Scientist: The target is a DUF2093 domain-containing protein, or possibly one domain of it: MNRFEGSGNREAKIRYLDGDFQIVLPGSHVTCATSGKLIPLDELRYWSVARQEPYADAEASFEGDKRAGILPNQRR

The starting nanobody, numbered sequentially along its chain, is: QVQLVEYGGGSVQAGGYLRLSCVASGSTSSIDIMGWYRQAPGKERELVASISSGGSTNYADSVKGRFTISRDNAKNTVYLQMNSLKPEDTAVYYCAAHSSYPGSTPYWGQGTQVTVSS

Co-folded model of the target and the binder:
Amino acid sequence: MNRFEGSGNREAKIRYLDGDFQIVLPGSHVTCATSGKLIPLDELRYWSVARQEPYADAEASFEGDKRAGILPNQRR
Amino acid sequence: QVQLVEYGGGSVQAGGYLRLSCVASGSTSSIDIMGWYRQAPGKERELVASISSGGSTNYADSVKGRFTISRDNAKNTVYLQMNSLKPEDTAVYYCAAHSSYPGSTPYWGQGTQVTVSS
Repeated sequence: MNRFEGSGNREAKIRYLDGDFQIVLPGSHVTCATSGKLIPLDELRYWSVARQEPYADAEASFEGDKRAGILPNQRR
Repeated sequence: QVQLVEYGGGSVQAGGYLRLSCVASGSTSSIDIMGWYRQAPGKERELVASISSGGSTNYADSVKGRFTISRDNAKNTVYLQMNSLKPEDTAVYYCAAHSSYPGSTPYWGQGTQVTVSS
């Protein structure tokens, strides 16, 4: 017998949308795509819809763009 | 829809100073974080400094004590005062901004060259 009493941290499966996200599989957190930090769902505010990637903070989001080669932003 | 335009880049001798500015225009009311990244030839782009709308700052270790970021929220402008410049600071400096709107993507400027000669 091991220590499965109560859930351990269970990663959610999320579909990321513009302005919102949908829980596909329930969980307590997601993993930041660029820093690896765990992000509780109630603190999740940064993500890329195009890459379907969550980020822990604005700096992690900037890093996501850097890794994807997005530079520089063009005028509209 | 936000456009970022950098000003103030140029060439200076080591020990000198420059002041960069970046003006945001367009739909700027939701911008929470502004800042500066830089990329030297052959190196990865790295954070230099960032500042929130509330004034909280973050600096790379390599620039602490020499660079100061500041922000004028009324003008949607971020500044980078760069003192005691070293040849290692030579890079293209990019303005960056992030909206507080959930799921938004970052905005990036076109970049401005800073060259520090010994």

Colleague: All the structures and binding effects here are computed predictions, not measurements.

Scientist: Suppose we introduce P102S. The binder's Pro102, in CDR3, rests against the target's Trp47 and forms a backbone hydrogen bond with its Gly19. What happens to binding?

Colleague: Predicted binding drops sharply, and no reliable complex emerges. Proline probably both shapes the loop and offers a nonpolar surface to the tryptophan, and serine does neither well. The starting design remains our reference, the best so far.

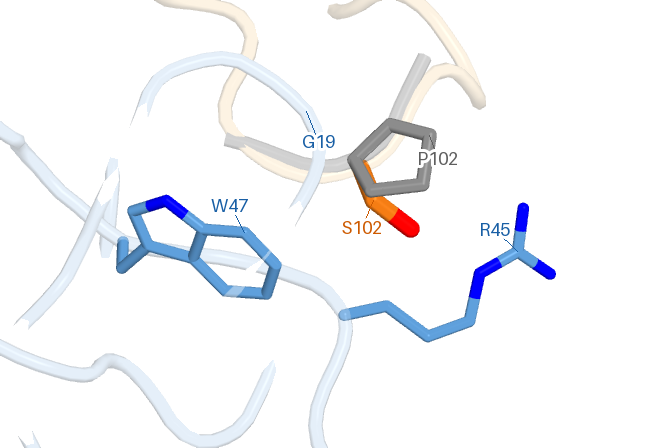
P102S near target Gly19, Arg45 and Trp47, with the old side chain gray, the new one orange and target residues blue. Only one of the repeated predictions is pictured each time, with dashes for its possible hydrogen bonds; the text counts only contacts that most of the models share.

Scientist: The binder's Ile33, in CDR1, lies against Ala58 and Phe62 on a target helix. Is the effect of I33M on affinity positive, negative, or null?

Colleague: Essentially null in the prediction. Methionine reaches the same residues, so this nonpolar patch seems to accept either side chain. The reference keeps isoleucine.

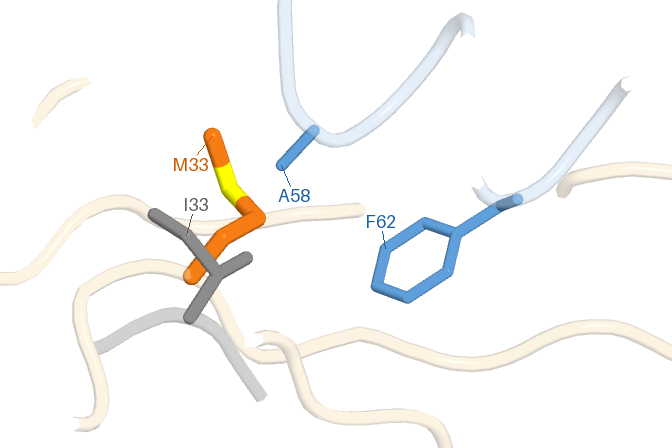
I33M beside target Ala58 and Phe62.

Scientist: In CDR3, the backbone of Gly103 hydrogen-bonds to that of the target's Arg45, while Ser104 grazes the target's Trp47. How would binding shift with G103L and S104D?

Colleague: It would likely weaken greatly, and the binder's placement becomes uncertain. Leucine may crowd the backbone pairing, or aspartate may sit poorly by the aromatic ring. Their effects can't be separated, and neither is kept.

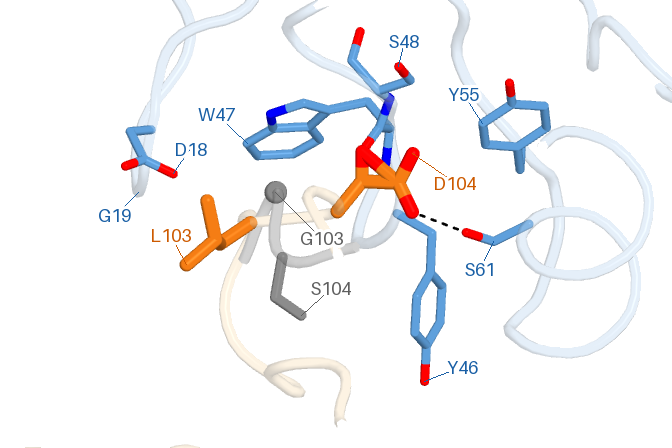
G103L and S104D with target residues including Gly19, Tyr46 and Trp47.

Scientist: Can you tell me whether A96Y with P102Q damages the interface? Ala96, at the base of CDR3, touches the target's Phe62, and Pro102 meets its Gly19 and Trp47.

Colleague: Yes, binding likely suffers, so the reference stands. The model finds no convincing arrangement. Tyrosine may be too large for alanine's space, and glutamine lacks proline's ring, so either could be responsible.

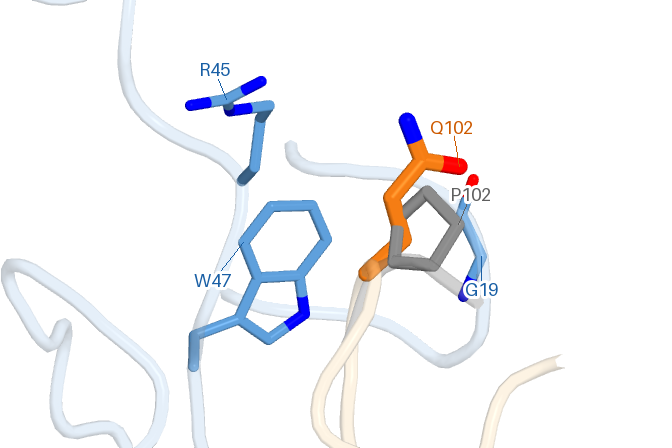
P102Q near target Gly19, Arg45 and Trp47.

Scientist: Say we combine Y101H and P102D. The binder's Tyr101 leans on the target's Gly19, next to Pro102's contacts with Gly19 and Trp47. What happens?

Colleague: Computed binding falls steeply, with no dependable docking, and both are dropped. Putting a charge where proline meets tryptophan is a plausible cause, though histidine may contribute.

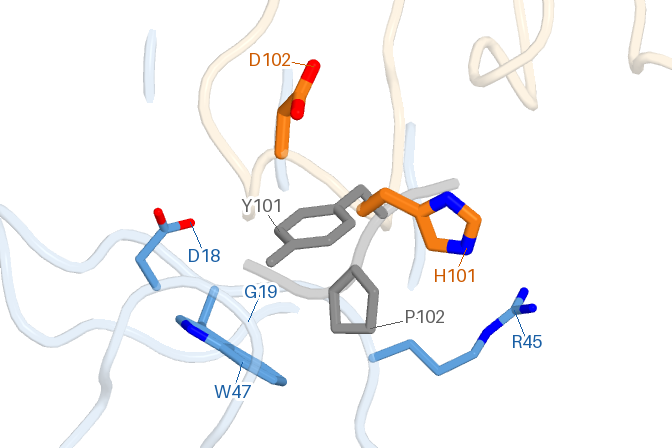
Y101H and P102D, laid onto the reference pose, with target Asp18, Gly19, Arg45 and Trp47.

Scientist: Further along CDR3, Pro106 nestles against the target's Ser61, Phe62 and Asp65, whereas Ser100 has no lasting contact. Are S100G and P106S together positive, negative, or null?

Colleague: Strongly negative, as predicted, so we keep neither. The binder has no well-defined position. Both substitutions could loosen the loop, and serine also gives up proline's nonpolar fit against the helix.

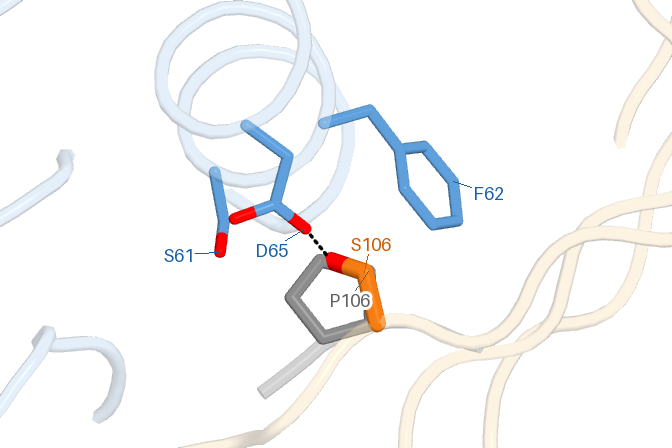
P106S beside target Ser61, Phe62 and Asp65.

Scientist: How would binding shift if the binder took on P102F and S104G? Pro102 sits on the target's Trp47 and bonds to Gly19, and Ser104 only brushes Trp47.

Colleague: It would probably weaken a great deal, and the reference is unchanged. No trustworthy complex appears. Phenylalanine is nonpolar but cannot constrain the backbone as proline does, and glycine may add further slack.

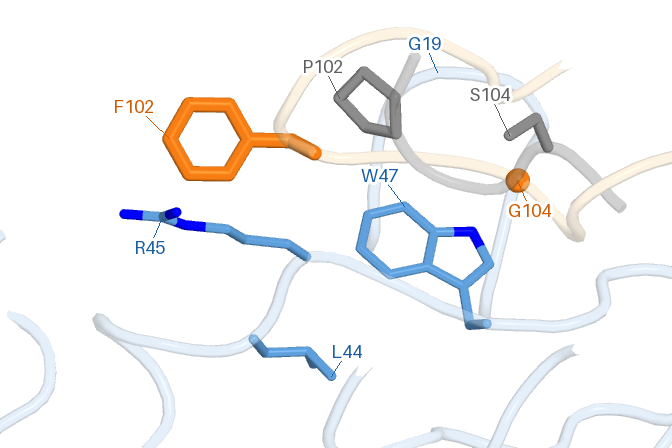
P102F and S104G near target Gly19, Leu44, Arg45 and Trp47.

Scientist: The binder's Ser50, in CDR2, hydrogen-bonds to the target's Glu59. Does S50L damage the interface?

Colleague: No, it likely benefits binding, and this design becomes the reference. Leucine loses the hydrogen bond but lies against both Glu59 and Phe62. In this setting, extra nonpolar contact with the phenylalanine seems to more than cover the loss.

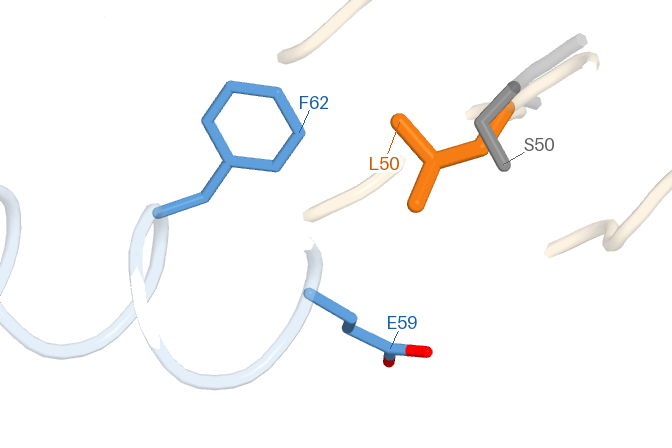
S50L beside target Glu59 and Phe62.

Scientist: Now take Y101T alone, replacing the binder's ring that leans on the target's Gly19. What happens to binding?

Colleague: Predicted binding stays about the same. Threonine loses that contact and just skims the target's Arg45, which suggests the ring contributes little. With no clear gain, the reference retains tyrosine.

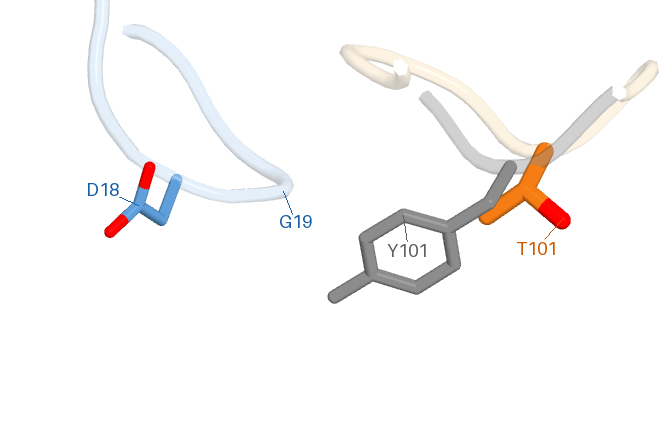
Y101T near target Asp18 and Gly19.

Scientist: Asp32, in CDR1, lightly touches the target's Tyr46, and Pro106 sits against its Ser61, Phe62 and Asp65. Is the effect of D32I with P106Y positive, negative, or null?

Colleague: Negative, by a wide predicted margin, and neither carries forward. The complex is unresolved. Tyrosine may not fit where the compact proline meets the helix, although a cost from isoleucine can't be excluded.

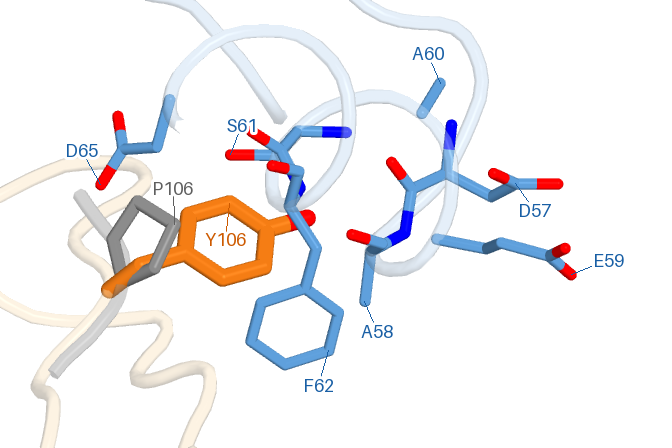
P106Y, laid onto the reference pose, with target residues including Ser61, Phe62 and Asp65.

Scientist: How would binding shift with A97P and P106D? The binder's Ala97 hardly reaches the target's Phe62, while Pro106 contacts Phe62, Ser61 and Asp65.

Colleague: It would likely become much weaker, with no credible docking, so the reference holds. An aspartate could be repelled by the target's Asp65, and a proline at 97 could distort the strand leading into CDR3.

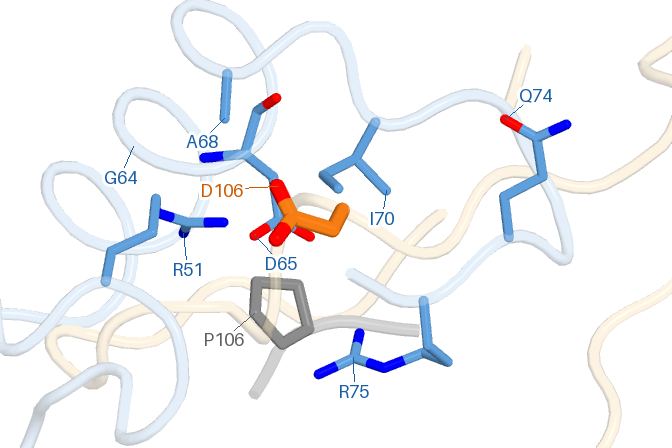
P106D, laid onto the reference pose, with target residues including Arg51, Asp65 and Arg75.

Scientist: In the reference, CDR2's Asn58 hydrogen-bonds to the target's Glu59, and Gly103 pairs with the backbone of the target's Arg45. Would N58D with G103P damage the interface?

Colleague: Yes, binding likely suffers badly, and both are set aside. The model can't place the binder with confidence. Aspartate would face another negative charge, while proline has no backbone amide hydrogen to donate and restricts the loop's shape. Either could explain it.

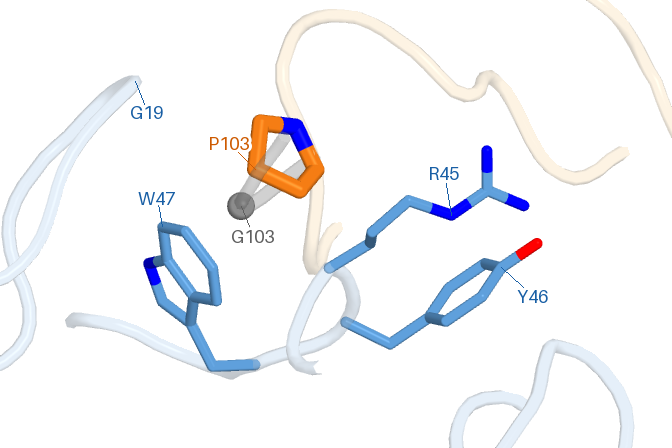
G103P, laid onto the reference pose, with target Gly19, Arg45, Tyr46 and Trp47.

Scientist: Suppose we introduce P102M and P106L. The first proline contacts the target's Trp47, and the second its Ser61, Phe62 and Asp65. What happens?

Colleague: Expected binding decreases greatly, without a settled arrangement, so both prolines stay. The replacements are hydrophobic, which suggests that nonpolar character is not enough at one or both sites. Ring shape or backbone rigidity probably matters.

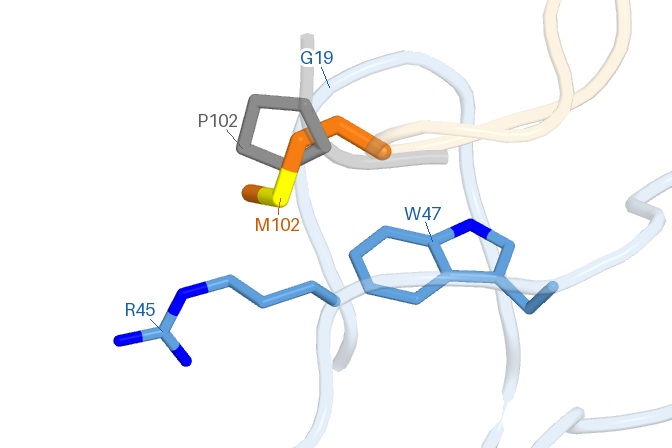
P102M near target Gly19, Arg45 and Trp47.

Scientist: The binder's Ile33 touches the target's Ala58 and Phe62, and its Ala96 also touches Phe62. Are I33V and A96V together positive, negative, or null?

Colleague: Positive in the prediction, making this the new reference. Val33 keeps only Ala58, Val96 contacts Phe62, and the binder's Pro102 gains packing against the target's Gly19. Trimming one side chain while enlarging the other may improve the fit around the phenylalanine, but neither can take sole credit.

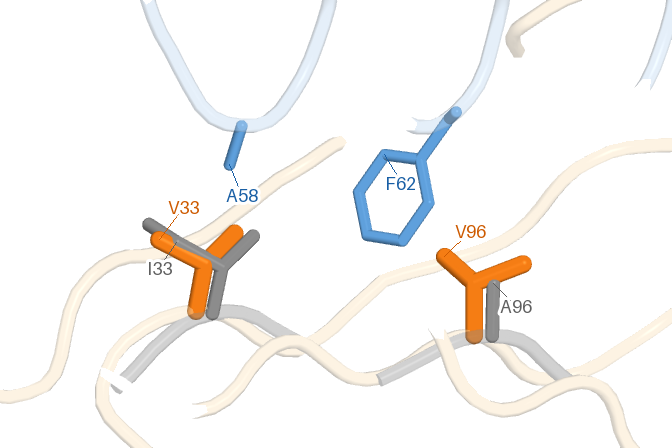
I33V and A96V beside target Ala58 and Phe62.

Scientist: With Val33 on the target's Ala58 and Val96 on its Phe62, how would binding shift if the binder took on V33F and V96W?

Colleague: It would likely weaken drastically, and the valines remain. There is no reliable complex to inspect, but large aromatic rings probably overfill the space that Phe62 needs. That would also fit the earlier design containing A96Y.

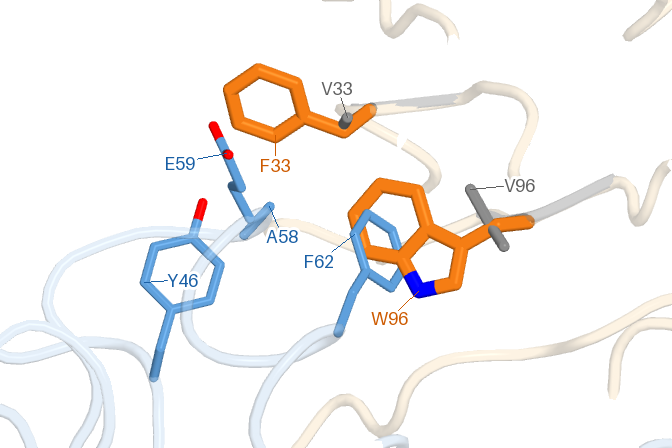
V33F and V96W, laid onto the reference pose, with target Tyr46, Ala58, Glu59 and Phe62.

Scientist: The binder's Leu50 lies against the target's Glu59 and Phe62, and Thr105 in CDR3 touches and hydrogen-bonds to the target's Arg75. Do L50S and T105A damage the interface?

Colleague: No, they likely benefit binding, and this becomes the reference. Ser50 regains its hydrogen bond to Glu59 and still packs against it. Ala105 has no consistent contact, and Pro106 loses a backbone hydrogen bond to Arg75. Meanwhile, the binder's Val33 reaches Phe62, and its Glu44 forms a salt bridge with the target's Lys66.

Leucine was favored over serine earlier, so the contacts don't fully explain this. The valines may have changed what suits position 50, or releasing Arg75 may let the binder seat better.

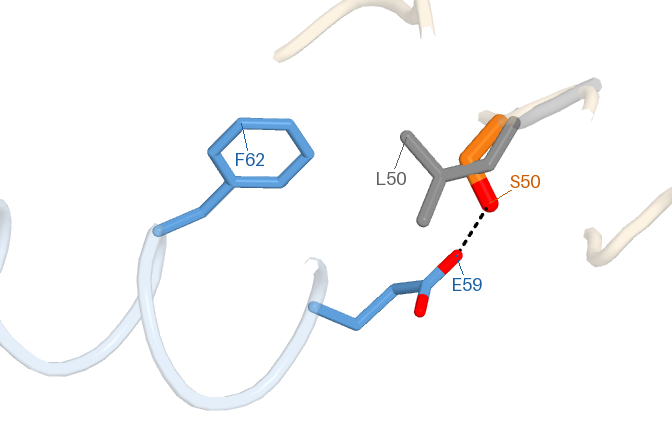
L50S beside target Glu59 and Phe62.

Scientist: Consider H98Y with S100G. In CDR3, His98 contacts the target's Tyr46, Ala58, Ser61 and Phe62 and hydrogen-bonds to Ser61, while Ser100 has no regular partner. What happens to binding?

Colleague: Predicted binding decreases sharply, and neither is kept. Tyr98 retains Tyr46 and Ala58 and bonds to the backbone of Ala58, but loses Ser61 and Phe62. The whole binder shifts: Val33 leaves Phe62, and hydrogen bonds from the binder's Tyr37 and Arg45 to the target's Glu63 and Lys66 disappear. New framework contacts with the target's Phe62, Pro72 and Asn73 apparently don't compensate. The larger ring may force the move, though glycine could play a part.

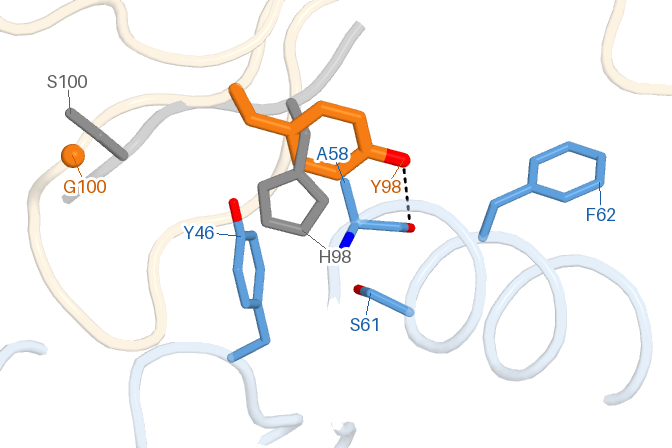
H98Y and S100G with target Tyr46, Ala58, Ser61 and Phe62.

Scientist: Which design is best overall?

Colleague: The one carrying I33V, A96V and T105A, with the original Ser50 restored. It is predicted to bind far better than the start, with a confidently modelled interface: QVQLVEYGGGSVQAGGYLRLSCVASGSTSSIDVMGWYRQAPGKERELVASISSGGSTNYADSVKGRFTISRDNAKNTVYLQMNSLKPEDTAVYYCVAHSSYPGSAPYWGQGTQVTVSS

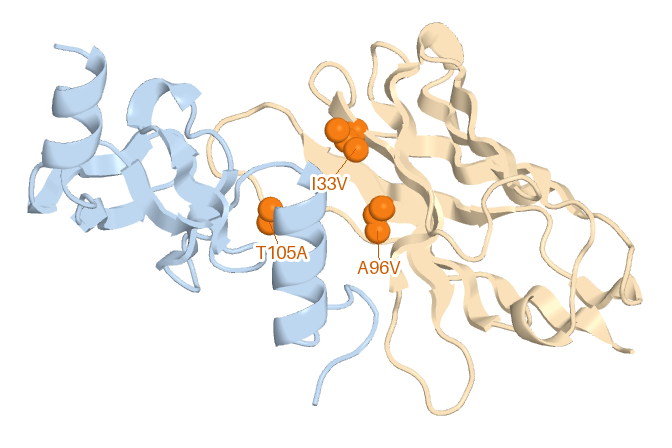
The final complex, with the target pale blue, the binder pale orange and side chains that differ from the start as orange spheres.

Scientist: What does this target want from a binder?

Colleague: The predictions favor a close fit around the target's Phe62, supplied by the binder's Val33, Tyr37, Val96, His98, Pro106 and Trp108. Modest nonpolar side chains suit 33 and 96, and histidine at 98 combines packing with a hydrogen bond to the target's Ser61.

In CDR3, they favor Pro102 against the target's Trp47 and Pro106 against its helix, with the backbones of Pro102 and Gly103 bonding to the target's Gly19 and Arg45. Position 101 is more forgiving, and 105 needs no contact with the target's Arg75.

Around that core, the binder's Ser50 and Asn58 hydrogen-bond to the target's Glu59, though leucine can also serve at 50. The framework's Tyr37, Glu44 and Trp108 make polar contacts with the target's Glu63, Lys66 and Asp65 respectively, but no substitution tests them.

The predictions argue against replacing either proline or Gly103, putting large aromatics at 33, 96 or 98, and placing acidic side chains opposite the target's Glu59 or Asp65. Apart from P102S, those warnings rest on paired substitutions, so the blame at any single position is an inference.